# Mutating a nanobody against a YhbY family protein

The starting design is a 119-residue nanobody set against the helices and loops of a YhbY family RNA-binding protein from Lactobacillaceae.

Target: MNFKTKQRKFLMSKAQTMKPIMQIGKMGLTETALEQLVQLIDKRELIKISLLQNTEVTGDEITEILRDFDPAIKVVQVIGSKVILYKKAPKESNRKISVELDSLR

Starting nanobody: QVQLVESGGGLVQPGGSLRLSCAASGFYIILSSMYWVRQAPGKGPEWLSHMKRYSGTTKYTDSVKGRFTISRDNAKNTLYLQMNSLKPDDTAVYYCVALRYDEEPELYWGQGTQVTVSS

All structures and binding effects here are computed, not measured. Numbering is sequential along each chain.

In the nanobody's CDR1, Y28, I30 and L31 cover a patch formed by target L29 and the helical residues E31, I65 and F69. In CDR2, R53 and Y54 hydrogen-bond to the backbone of the target's M27–L29 loop. In CDR3, R100 forms a salt bridge with target E31, D102 bonds to T32, and Y101 and P105 rest against M27.

Each variant is built on the baseline, the best design so far, and its mutations are discarded unless it replaces that baseline.

## Y to F at position 54, P to Y at position 105

Predicted binding drops sharply, leaving no reliable pose. Binder Y54 lies against target L29, V57, E61 and I65 and bonds to the L29 backbone. Phenylalanine lacks the hydroxyl for that bond, while Y105 adds bulk near target M27.

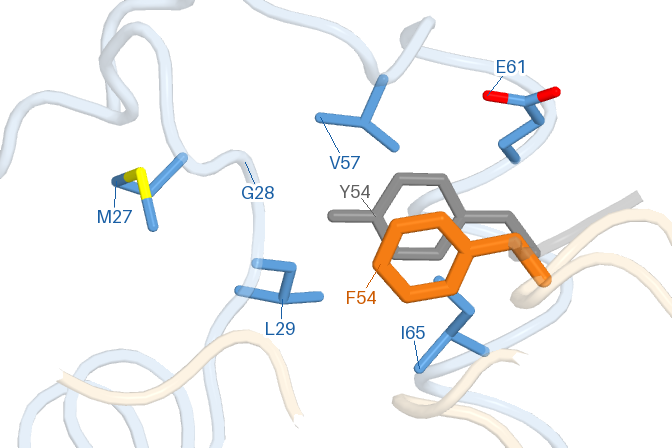
Y to F at position 54 near target L29 and I65, with the old side chain gray, the new one orange and target residues blue. Each close-up shows one of several predicted models, with close polar atoms joined by dashes; the text follows the consensus of the predictions, so the two can differ.

## Y to F at position 54, E to T at position 103

Relative to the baseline, this pair greatly weakens the modelled association, and placement is uncertain. Binder E103 only grazes target M27, so suspicion falls on the missing Y54 hydroxyl.

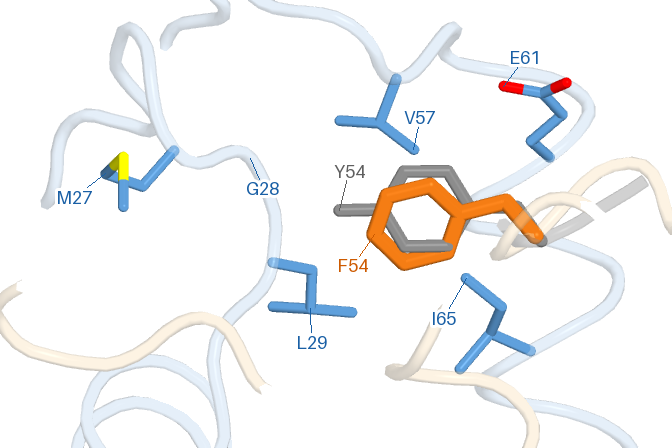
Y to F at position 54, with target L29, V57 and E61.

## K to R at position 52, E to P at position 103

This variant should bind more avidly, and it becomes the baseline. Binder K52 has no steady contact, whereas R52 forms a salt bridge with target E61 and bonds to the E56 backbone. Arginine's longer reach and broad charged tip plausibly suit this acidic spot.

P103 still only skims M27, but may help by stiffening CDR3. Next door, binder D102 gains a bond to the target's T32 backbone, while coming close to the like-charged E31.

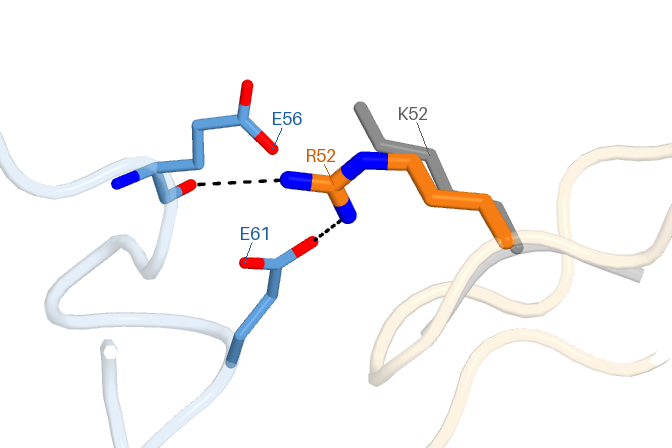
K to R at position 52, with target E56 and E61.

## L to R at position 31, Y to R at position 101

Computed binding falls steeply, with no dependable pose. In the baseline, L31 nestles against target L29, T30, E31 and I65, and Y101 covers M27. Both mutations put charge onto largely nonpolar contacts, which is probably costly.

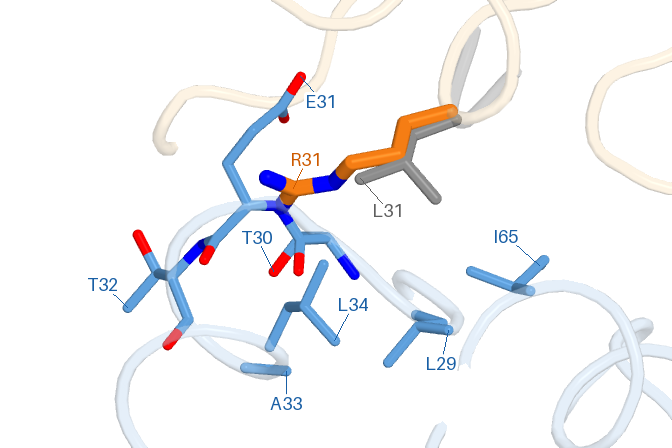
L to R at position 31, overlaid on the earlier pose near target L29, E31 and I65.

## L to F at position 31, R to Y at position 52

These mutations leave the predicted association much weaker and the pose unresolved. Phenylalanine stays hydrophobic but may fit leucine's space poorly, and tyrosine cannot reproduce the salt bridge to target E61.

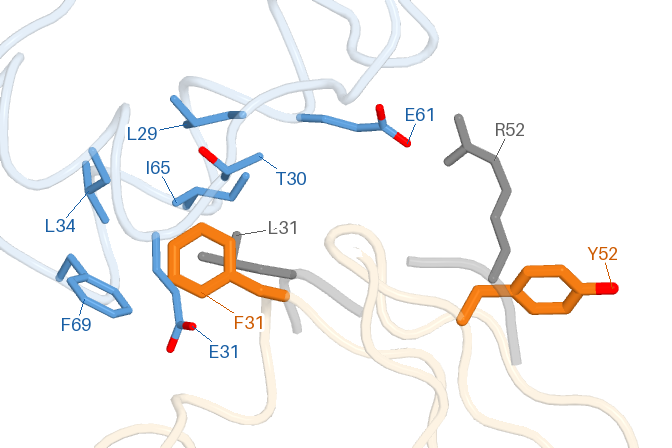
L to F at position 31 and R to Y at position 52, with target L29, E61 and I65.

## R to A at position 53, Y to L at position 101, D to G at position 102

This binder should hold on far less avidly, and its placement is unclear. It loses the side chains that bond to the target's M27 and L29 backbone (R53) and to T32 (D102), plus the ring against M27. Any of these losses could matter.

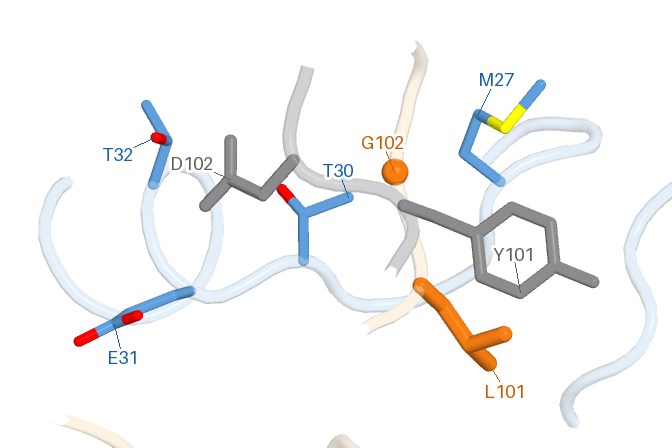
D to G at position 102 and Y to L at position 101, with target M27, T30 and T32.

## Y to I at position 54, Y to T at position 101

Modelled binding plunges, and no trustworthy pose emerges. Isoleucine cannot make Y54's bond to target L29, and threonine offers M27 much less surface than a ring does.

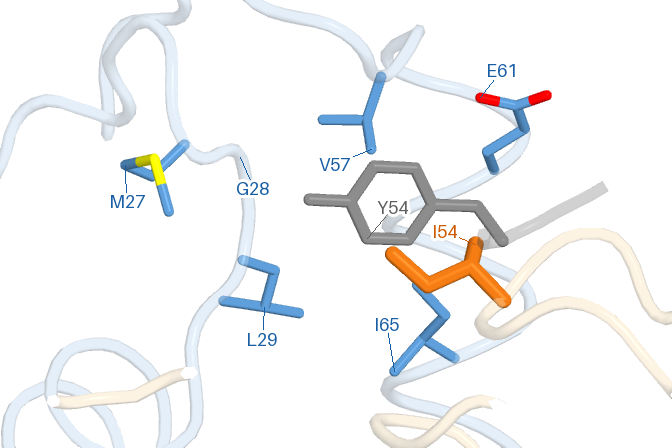
Y to I at position 54, with target L29, V57 and I65.

## Y to S at position 54, D to L at position 102

Against the baseline, the computed association weakens greatly, without a settled pose. Serine has a hydroxyl but is probably too short to reach target L29. Leucine removes the charge clash with E31, but also the side-chain bonding to T32.

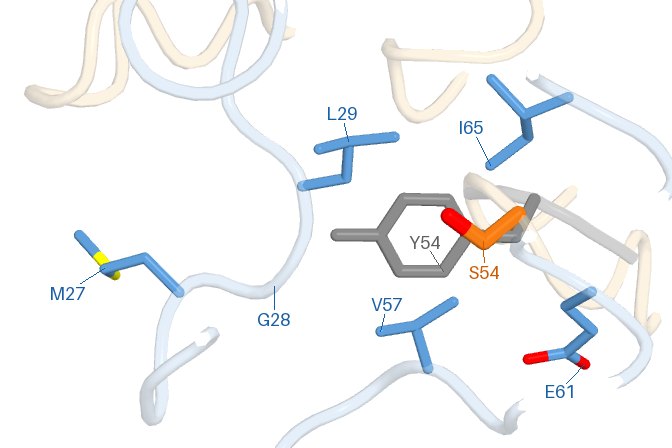
Y to S at position 54, with target L29, V57 and E61.

## L to Y at position 31, R to K at position 100

The variant is expected to bind much less avidly, and its pose is uncertain. Tyrosine may crowd the space between target L29 and I65. Lysine keeps R100's charge, though perhaps not its salt-bridge geometry with target E31.

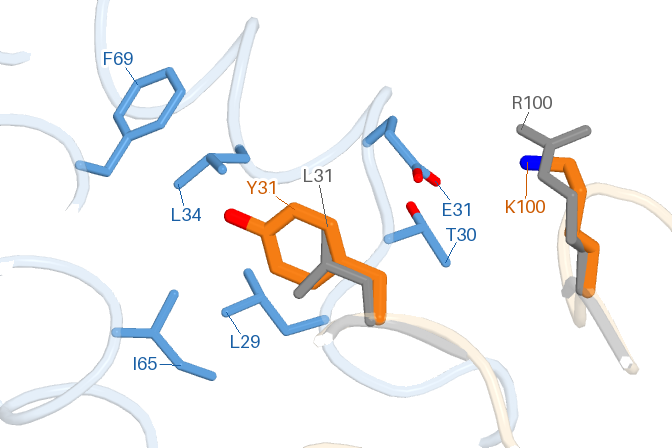
L to Y at position 31 and R to K at position 100, overlaid on the earlier pose near target E31 and I65.

## F to N at position 27, R to Y at position 52, R to K at position 53

Predicted binding drops heavily, with no clear placement. Binder F27, in CDR1, merely brushes target E31. The arginines seem the larger losses, since tyrosine cannot pair its charge with E61 and lysine has fewer ways to bond to the M27–L29 backbone.

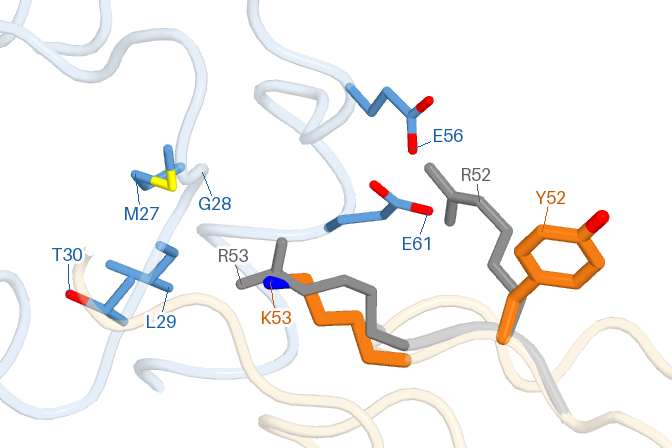
R to K at position 53 and R to Y at position 52, overlaid on the earlier pose near target M27, L29 and E61.

## I to R at position 30, S to T at position 55

The modelled association is far weaker than the baseline's, and the pose is unreliable. Arginine replaces a hydrophobic contact with target I65, a likely mismatch. S55 hardly meets target E61, though threonine's branch could disturb CDR2.

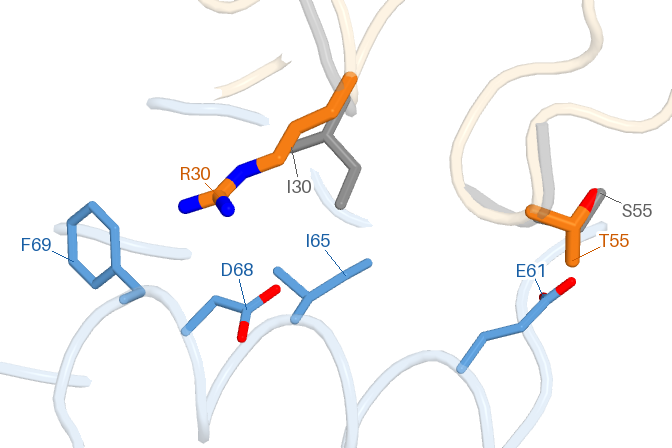
I to R at position 30 and S to T at position 55, with target E61 and I65.

## Y to R at position 54, Y to W at position 101

This pair should bind far less avidly, and no convincing pose appears. Arginine might complement target E61, but lacks tyrosine's ring for L29, V57 and I65. Tryptophan may be too bulky beside M27.

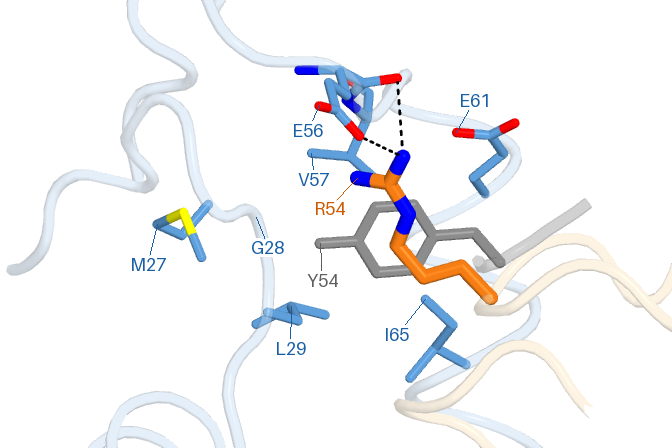
Y to R at position 54, with target L29, E61 and I65.

## L to S at position 31, S to R at position 55

Computed binding falls a long way, leaving placement in doubt. Serine would expose much of the surface leucine covers on target L29 and I65. Any attraction between R55 and target E61 apparently fails to compensate.

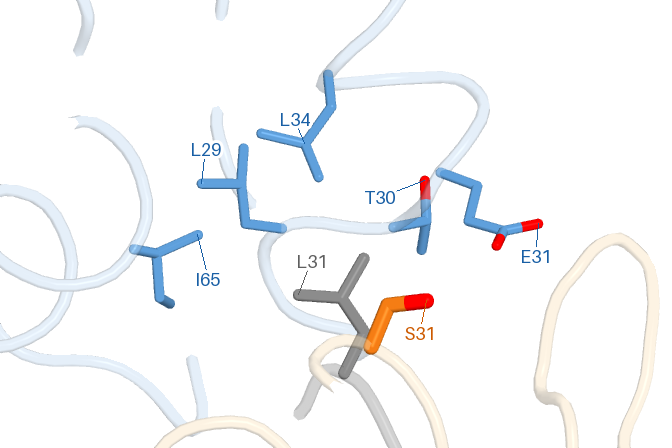
L to S at position 31, with target L29, E31 and I65.

## I to V at position 30, S to D at position 33, D to E at position 102

These mutations strengthen the predicted association and form the new baseline. V30 keeps the contact with target I65, and CDR1 position 33 has no steady contact before or after.

E102 retains aspartate's contacts with target T30 and T32, adds a bond to the E31 backbone and touches M27, which binder P105 leaves. The extra reach may outweigh the lingering repulsion from E31, though no mutation is tested alone.

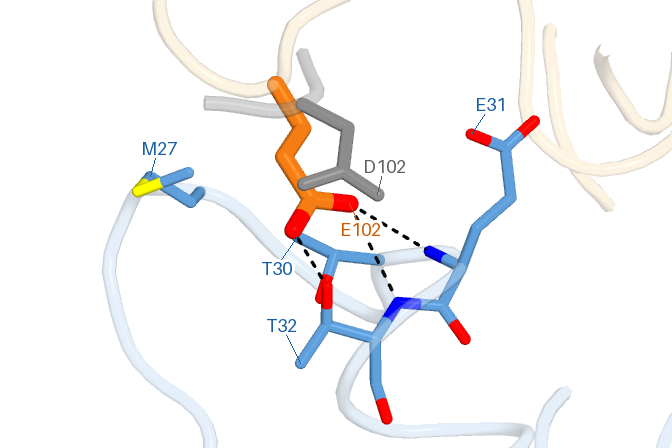
D to E at position 102, with target M27, T30, E31 and T32.

## R to H at position 53, Y to T at position 54

The binder is expected to be much less avid, with no dependable pose. R53 and Y54 bond to the target backbone at M27 and L29 respectively, and the shorter replacements probably cannot reach.

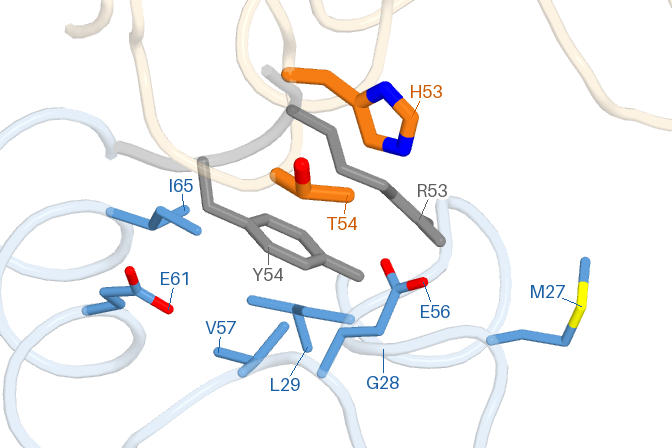
Y to T at position 54 and R to H at position 53, with target M27, L29 and E61.

## R to S at position 53, E to H at position 102

Modelled binding drops steeply, and the pose is unresolved. Serine likely falls short of target M27, while histidine is a poor substitute for a carboxylate accepting bonds from the E31 and T32 backbone.

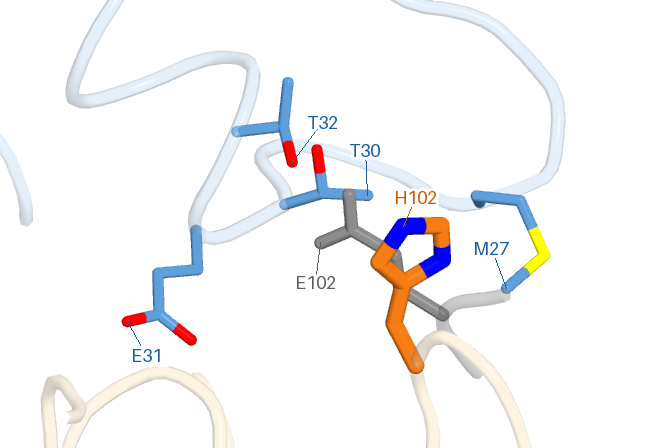
E to H at position 102, with target T30, E31 and T32.

## F to S at position 27, S to A at position 55

The predicted association weakens greatly, although a pose remains. S27 grazes target E31 as F27 does, and A55 keeps serine's backbone bond to E61 while resting against that residue.

The larger changes lie elsewhere. Binder L31 loses target I65, and R52 and R53 lose their bonds to the E56 and M27 backbone. New contacts (binder R53 with E56, N74 with D68, E102 with E31) evidently do not compensate. F27 may support CDR1's shape, but the contacts do not establish a cause.

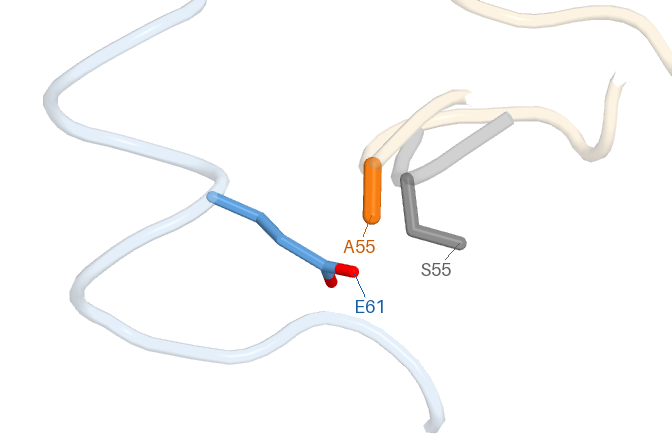
S to A at position 55, with target E61.

## R to K at position 53, Y to F at position 54, R to G at position 100

This variant should bind far less avidly and cannot be placed reliably. It alters the side chain bonding to target M27, deletes the hydroxyl bonding to L29 and removes the salt bridge to E31, so the loss may be cumulative.

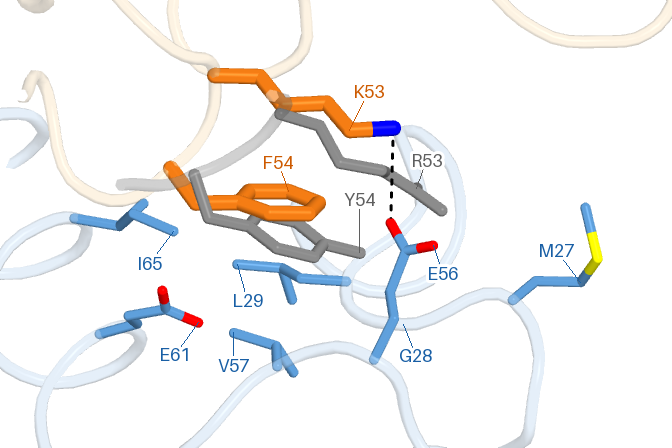
Y to F at position 54 and R to K at position 53, with target M27, L29 and E61.

## S to N at position 32, L to R at position 99

Predicted binding rises, and both mutations are kept. In CDR1, S32 has no steady contact, but the longer N32 hydrogen-bonds to target E31. Binder S55 meanwhile loses its bond to E61. CDR3 position 99 makes no steady contact either way, though arginine's charge may suit the acidic site from a distance.

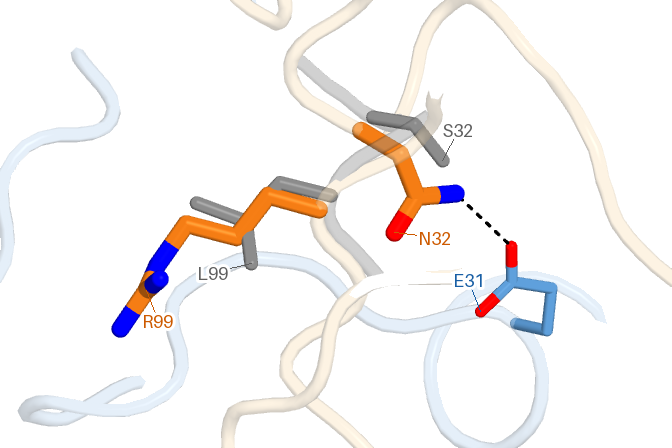
S to N at position 32 and L to R at position 99, with target E31.

## What this target wants

That last variant is the best overall, with a confidently modelled interface and much stronger predicted binding than the start. It carries V30, N32, D33, R52, R99, E102 and P103.

Final nanobody: QVQLVESGGGLVQPGGSLRLSCAASGFYIVLNDMYWVRQAPGKGPEWLSHMRRYSGTTKYTDSVKGRFTISRDNAKNTLYLQMNSLKPDDTAVYYCVARRYEPEPELYWGQGTQVTVSS

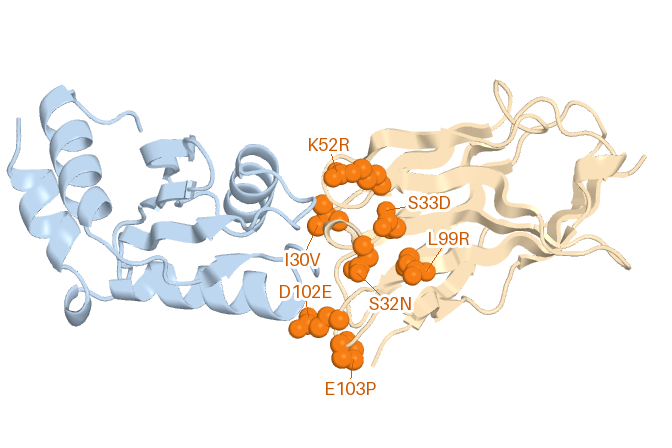
The final complex, with the target pale blue, the binder pale orange and changed side chains as orange spheres.

The predictions favor a hydrophobic core of binder Y28, V30, L31 and Y54 over target L29, L34, V57, I65 and F69. Position 30 accommodates valine or isoleucine, while every variant replacing L31 or Y54 fares far worse. Tyrosine at 54 seems to need both its ring and its hydroxyl.

Around that core, they favor long polar side chains: R52 for target E61, R100 and N32 for E31, R53 for the M27–L29 backbone, and E102 for T32 and the backbone beside it.

They argue against charge at binder positions 30 and 31, against shortening the contacting arginines, even to lysine, and against assuming that lightly engaged residues such as F27 and S55 are free to change. Because mutations always come in groups, each of these preferences is an inference.